The target is a bacterial SCP2 sterol-binding domain-containing protein.

Target sequence: MAEGELSPQEIMDRIPAAFQPEKAQGVTAIFQWDISGPTGGHWYVEIKDGTCEVHDGDAASPNITLTLGDENFVKLLSGRLDGTMAFMTGKLKIKGDMGLAMKLQQLFRISA

Starting nanobody, numbered sequentially along the chain: QVQLVESGGGSVQPGGSLRLSCVVSGYGSSILGTGWFRQVPGKGLEWVSGITISTGRTYYADSVKGRFTISQDNAKNTVYLQMNSLKPEDTAMYYCAALGFSYVTQEFTLYWGKGTQVTVSS

In silico complex, binder last:
Amino acid sequence: MAEGELSPQEIMDRIPAAFQPEKAQGVTAIFQWDISGPTGGHWYVEIKDGTCEVHDGDAASPNITLTLGDENFVKLLSGRLDGTMAFMTGKLKIKGDMGLAMKLQQLFRISA
Amino acid sequence: QVQLVESGGGSVQPGGSLRLSCVVSGYGSSILGTGWFRQVPGKGLEWVSGITISTGRTYYADSVKGRFTISQDNAKNTVYLQMNSLKPEDTAMYYCAALGFSYVTQEFTLYWGKGTQVTVSS
């Protein structure tokens, strides 16, 4: 295993700690993450009232769905893959409220 | 409407160099990033390189790292691709692309140029 590399599950476990409530003013949204590959899975991240919760599985009515492979998800959340480049190249597929996609970078602390 | 016009393609021998230019004009969307794609006849579109507007960071496909350099000149609204140490497998139609986002419609749009041909052969 590469030193310092987290699995998608480990990243999801850390999402609430990375959440920036001060950047989420007026945001109420469910972000569905559909991650393919051997270490993938489905999770949804719910933001409301300045809080952030991560749940296993599929949300009934997500506001936005983000789809990508497990290796690309790890790169994206570790800052090794740029979200704009991921979308331009088709590595990241987005369905739903694209305005929420634009807010993702500020909602969570991500460092390379 | 955003429009992209490429130039600088041509024929070179293996080991040669070319510099592609892409002039970006027309605005109705925020441009988030620009980049280059290429297509060999009969094959799918392959991403080559990109630059993110907000950070100025550059990104490259593994097949071109160390040989190609993307840059931009904001005063001229121009994106460049310097291609060095060209190989026959770099032969392709090269397309400039830009990703825009409209806050009015809240939609992403991928804009494309018409392409410029690069041919690497002896």
């Amino acid at each position: 295993m590469a030193e310092g590399e987290l699995s998608p599950q480990e990243i999801m476990d850390r999402i609430p700690a990375a959440f920036q409530p001060e950047k989420a003013q007026g945001v109420t949204a469910i972000f569905q993450w559909d991650i393919s590959g051997p270490t993938g899975g489905h999770w949804y991240v719910e933001i409301k009232d300045g809080t952030c919760e991560v749940h296993d599985g599929d949300a009934a009515s997500p506001n936005i769905t983000l789809t990508l492979g497990d290796e690309n998800f790890v790169k994206l959340l570790s800052g090794r893959l740029d979200g704009t480049m991921a979308f331009m190249t088709g590595k990241l597929k987005i369905k739903g409220d694209m305005g929420l996609a634009m807010k993702l970078q500020q909602l969570f602390r991500i460092s390379a | 409407q955003v429009q992209l016009v490429e130039s600088g393609g041509g024929s070179v021998q293996p080991g040669g160099s070319l510099r592609l230019s892409c002039v970006v004009s027309g605005y109705g969307s925020s441009i988030l990033g620009t980049g280059w794609f290429r297509q060999v006849p009969g094959k799918g579109l392959e991403w080559v390189s990109g630059i993110t507007i907000s950070t100025g960071r550059t990104y490259y496909a593994d097949s071109v790292k160390g040989r190609f350099t993307i840059s931009q000149d904001n005063a001229k609204n121009t994106v460049y691709l310097q291609m060095n140490s060209l190989k026959p497998e770099d032969t392709a139609m090269y397309y400039c692309a830009a990703l825009g986002f409209s806050y009015v419609t809240q939609e992403f749009t991928l804009y494309w140029g018409k392409g410029t041909q690069v041919t690497v052969s002896s």

Every structure and outcome here comes from computational prediction, and none is measured.

## Mutant 1: Thr52 and Phe108

The binder takes alanine in place of Thr52, which hydrogen-bonds to target Asp82, and leucine in place of Phe108, which rests against target Phe87, Met98, Ala101 and Met102. Predicted engagement is comparable to the starting design, which remains the baseline. The hydrogen bond disappears and Leu108 keeps only Phe87 and Met98, so the contacts do not explain this tolerance.

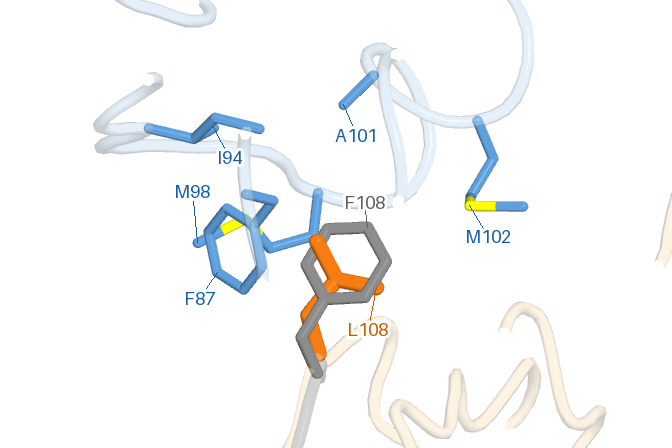
Leucine in place of Phe108 near target Phe87, Met98 and Met102, with the old side chain gray, the new one orange and target residues blue. The close-ups each come from a single predicted structure, whose polar contacts are dashed; the text goes by what most predictions agree on, which may be fewer bonds.

## Mutant 2: Gly33

Tyrosine goes in place of Gly33, a CDR1 residue that grazes target Thr84, Met85 and Met88. All told, this mutant is predicted to bind far more weakly than the baseline and is dropped. It cannot be placed reliably on the target, probably because a ring does not fit where glycine approaches the helix.

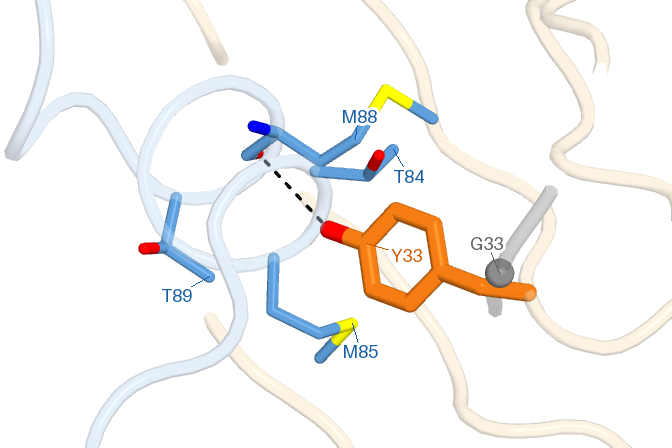
Tyrosine in place of Gly33, with target Thr84, Met85, Met88 and Thr89.

## Mutant 3: Leu32 and Leu99

This mutant has phenylalanine in place of Leu32, which contacts target Met102, and lysine in place of Leu99, which lies against target Phe87 and Met88. The modelled complex is likely far looser, so the baseline stays. No dependable binding arrangement emerges. Burying lysine's charge against nonpolar residues is a plausible cause, though neither substitution is tested alone.

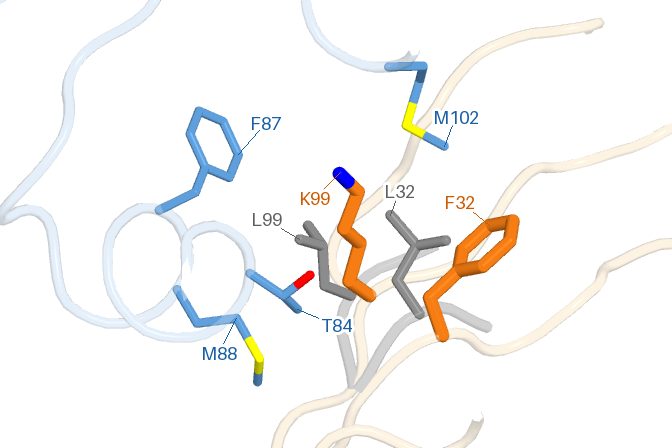
Lysine in place of Leu99 and phenylalanine in place of Leu32, overlaid on the earlier pose beside target Phe87, Met88 and Met102.

## Mutant 4: Thr34

CDR1 receives glutamine in place of Thr34, which brushes target Met85 and Met88. Computed engagement matches the baseline, and threonine stays. Glutamine touches the same methionines just as lightly, suggesting that this position contributes little.

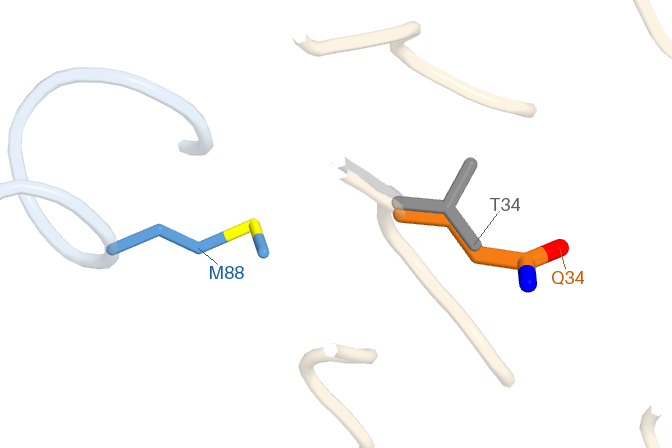
Glutamine in place of Thr34, with target Met88.

## Mutant 5: Gly33 and Leu110

Histidine in place of Gly33, beside target Thr84, Met85 and Met88, accompanies isoleucine in place of Leu110, which contacts target Met88. Overall, predicted binding is far weaker than the baseline's, and the pair is discarded. The binder's placement is again uncertain. Crowding at position 33 would fit the tyrosine result, although this pair does not isolate it.

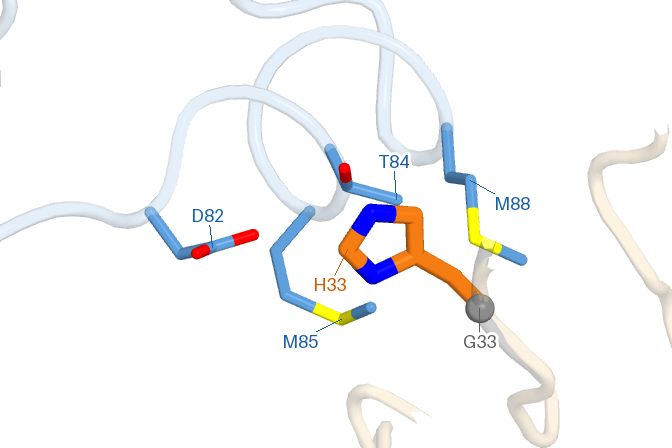
Histidine in place of Gly33, overlaid on the earlier pose beside target Asp82, Thr84, Met85 and Met88.

## Mutant 6: Gly50

CDR2 takes leucine in place of Gly50, which only skims target Met85. The modelled complex is likely no tighter or looser than the baseline, so glycine stays. Leu50 settles against target Met85 and Met88, and other binder residues gain packing, but binder Thr52 loses its hydrogen bond to target Asp82 and binder Phe37 leaves target Thr89. The gains and losses may cancel.

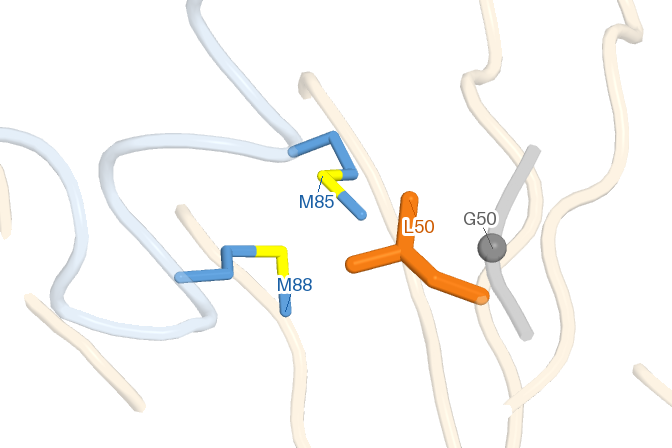
Leucine in place of Gly50, with target Met85 and Met88.

## Mutant 7: Thr52

Asparagine goes in place of Thr52, the CDR2 hydrogen-bond partner of target Asp82. Predicted engagement improves, making this the baseline. Asn52 bonds to both Asp82 and Thr84 of the target, and binder Tyr59 gains a hydrogen bond to Asp82. The longer amide, with separate donor and acceptor groups, seems better suited to this polar patch.

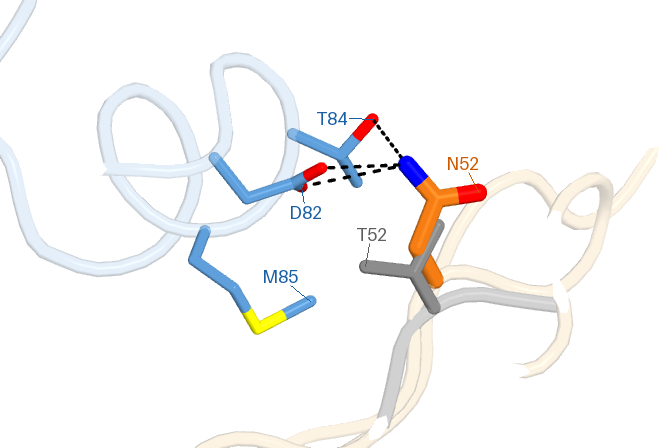
Asparagine in place of Thr52, with target Asp82, Thr84 and Met85.

## Mutant 8: Ser30 and Asn52

Arginine in place of Ser30, which has no stable target contact, comes with threonine in place of Asn52, the partner of target Asp82 and Thr84. On balance, the mutant is expected to bind more weakly, and the baseline holds. Arg30 just reaches target Met102, while the hydrogen bonds gained with asparagine vanish. The reversion is therefore the likelier cause.

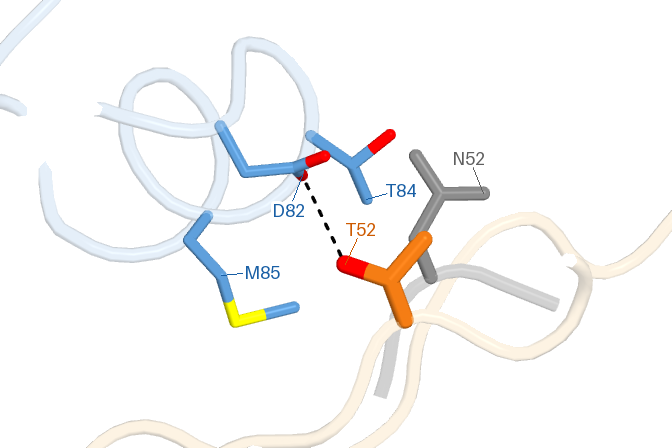
Threonine in place of Asn52, with target Asp82, Thr84 and Met85.

## Mutant 9: Thr105

CDR3 carries asparagine in place of Thr105, which makes no lasting contact with the target. The predicted complex is likely no different from the baseline, which is retained. Asparagine also finds no partner, presumably why the exchange matters little.

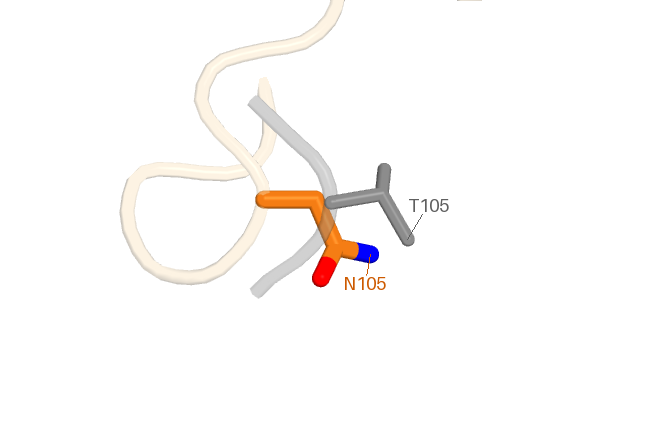
Asparagine in place of Thr105, with no target residue close enough to draw.

## Mutant 10: Ile51 and Leu99

Leucine in place of Ile51, which grazes target Met85, is paired with histidine in place of Leu99, which sits against target Phe87 and Met88. Computed engagement falls far below the baseline, and the pair is rejected. Leu51 still only grazes Met85, while His99 keeps leucine's partners and adds target Thr84. Binder Phe108 gains target Ile94, but both it and binder Phe101 lose target Met102. A polar ring at position 99 may suit this greasy surface poorly and displace CDR3.

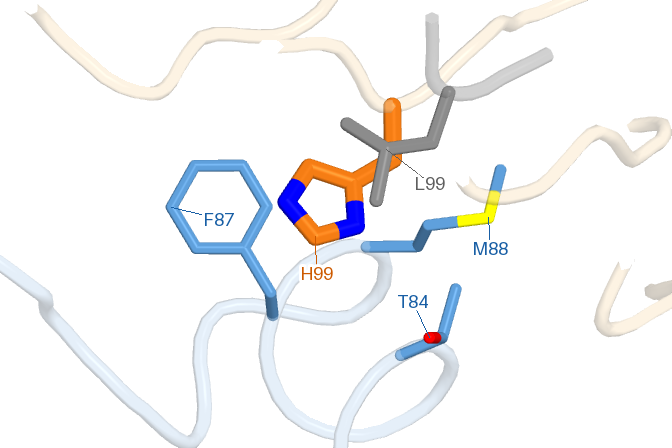
Histidine in place of Leu99, with target Thr84, Phe87 and Met88.

## Mutant 11: Phe101 and Leu110

CDR3 takes tryptophan in place of Phe101, which covers target Met98 and Met102, and isoleucine in place of Leu110, which meets target Met88. All told, the mutant is predicted to bind more strongly, and both substitutions join Asn52 in the baseline. Trp101 keeps both methionines and adds target Gly99, Ile110 keeps Met88, and binder Phe37 loses target Thr89. The broader indole may cover the helix better, but either substitution could supply the gain.

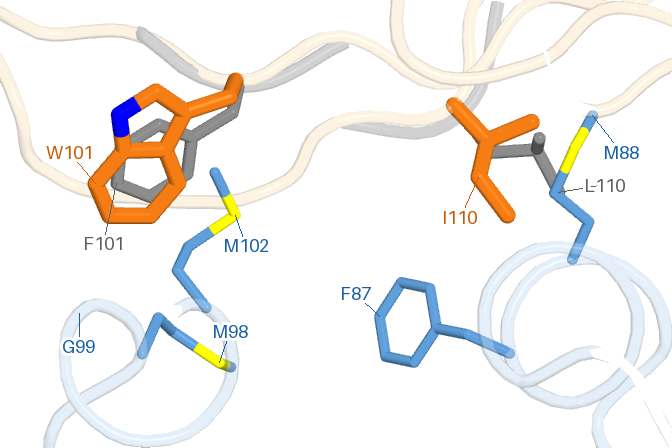
Tryptophan in place of Phe101 and isoleucine in place of Leu110, with target Met88, Met98, Gly99 and Met102.

## Mutant 12: Thr55

Serine goes in place of Thr55, a CDR2 residue without a consistent target partner. The modelled complex is likely as tight as the baseline, so threonine stays. Serine makes no stable contact either, and the missing methyl group appears unimportant.

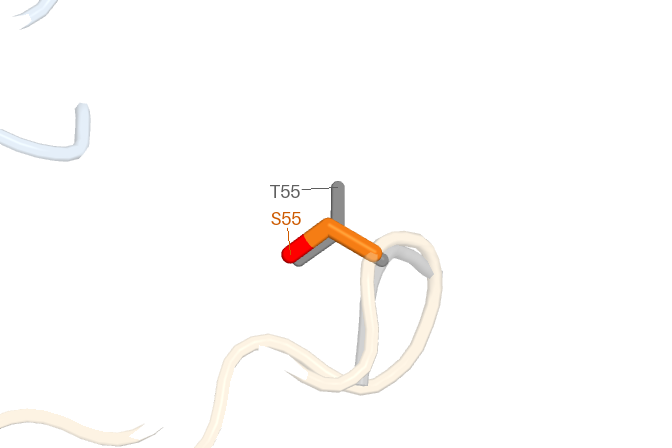
Serine in place of Thr55, with no target residue near enough to show.

## Mutant 13: Thr58 and Tyr103

The binder has alanine in place of Thr58 and arginine in place of Tyr103, neither of which steadily touches the target. Expected engagement is comparable to the baseline, and neither is adopted. The new side chains also lack partners, which probably explains why even an added charge is tolerated.

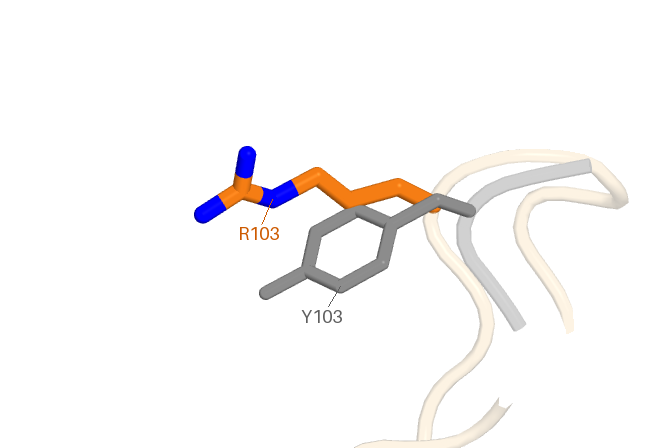
Arginine in place of Tyr103, with no target residue within drawing range.

## Mutant 14: Asn52, Tyr59 and Trp101

Aspartate in place of Asn52 and leucine in place of Tyr59 alter the binder's hydrogen-bond partners for target Asp82; Tyr59 also contacts target Met85. With them comes methionine in place of Trp101, which covers target Met98, Gly99 and Met102. Altogether, predicted binding is far weaker, and the baseline stands. No trustworthy placement results. Aspartate may repel Asp82, leucine's side chain cannot hydrogen-bond, and methionine offers less surface, but their effects cannot be separated.

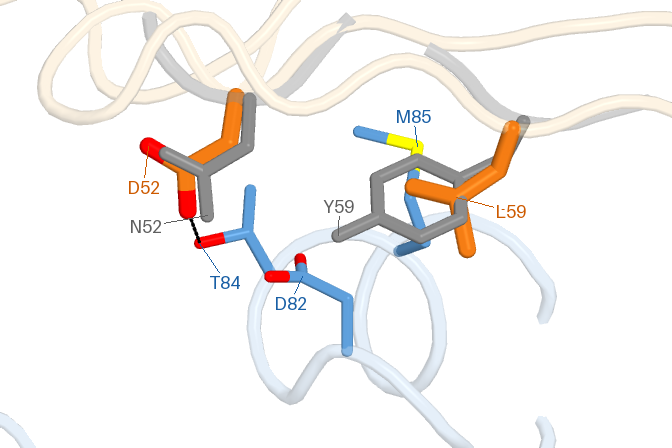
Aspartate in place of Asn52 and leucine in place of Tyr59, with target Asp82, Thr84 and Met85.

## Mutant 15: Ser30, Ile51 and Gln106

This mutant combines glutamine in place of Ser30, leucine in place of Ile51 and glycine in place of Gln106. Ser30 has no regular partner, while Ile51 and Gln106 brush target Met85 and Met98, respectively. The modelled complex is likely tighter, and all three enter the baseline. Their own contacts are essentially unchanged, but binder Phe108 gains target Ile94. Glycine may let CDR3 settle differently, although the contacts do not establish a cause.

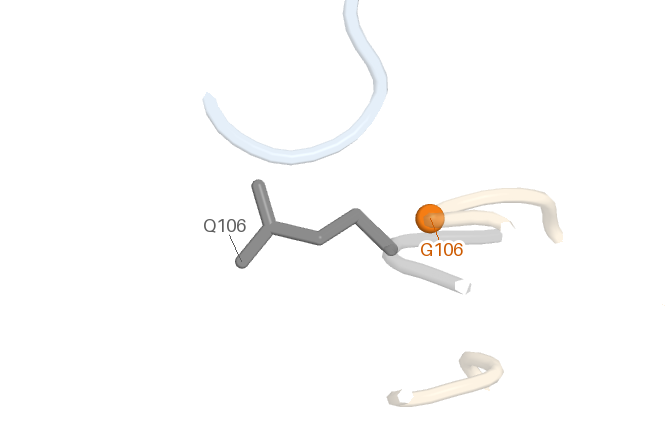
Glycine in place of Gln106, with no target residue close enough to draw.

## Mutant 16: Ala98

CDR3 receives leucine in place of Ala98, which lightly touches target Met88. Predicted engagement is reduced relative to the baseline, so alanine stays. Leucine's contact with Met88 remains faint, and binder Phe37 regains target Thr89. These contacts do not explain the loss; the extra bulk may strain the loop's base.

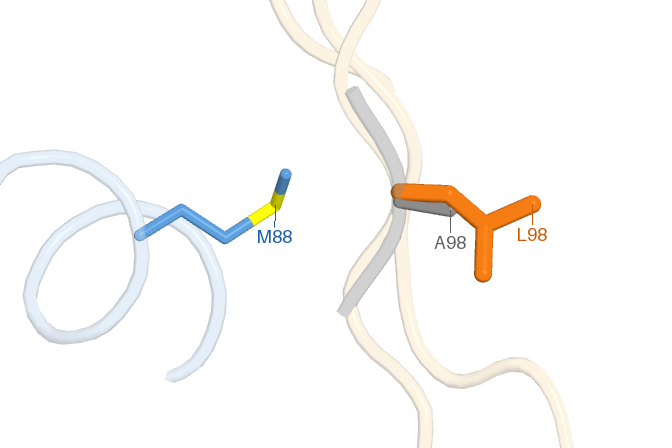
Leucine in place of Ala98, with target Met88.

## The resulting design

The best design is mutant 15, with a confidently modelled interface and far better predicted binding than the start. It carries Gln30, Leu51, Asn52, Trp101, Gly106 and Ile110.

Final sequence: QVQLVESGGGSVQPGGSLRLSCVVSGYGSQILGTGWFRQVPGKGLEWVSGLNISTGRTYYADSVKGRFTISQDNAKNTVYLQMNSLKPEDTAMYYCAALGWSYVTGEFTIYWGKGTQVTVSS

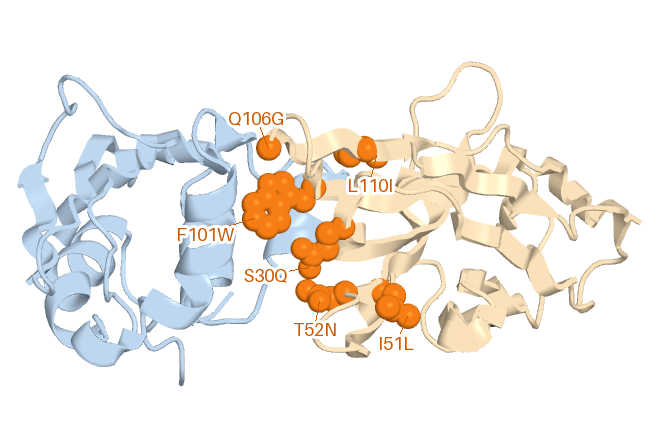
The final complex, with the target pale blue, the binder pale orange and side chains that differ from the start as orange spheres.

The predictions favor a binder that covers the target's methionine-rich helices with nonpolar side chains. Binder Leu99 and Ile110 meet target Phe87 and Met88, while binder Trp101 and Phe108 spread over the surface around target Met98 and Met102, although leucine appears tolerable at 108. Binder Leu32 and Trp47 add contacts with target Met102 and Thr89, respectively. The contact made by binder Phe37 seems dispensable.

At target Asp82, the predictions favor neutral hydrogen-bond donors, namely binder Asn52 and Tyr59. Binder positions 34, 55, 58, 103 and 105 accept the substitutions tried without benefit. The choices to avoid are bulk at binder Gly33 or Ala98 and, judging from combined substitutions, charged or polar side chains at 99 and an acidic residue facing target Asp82.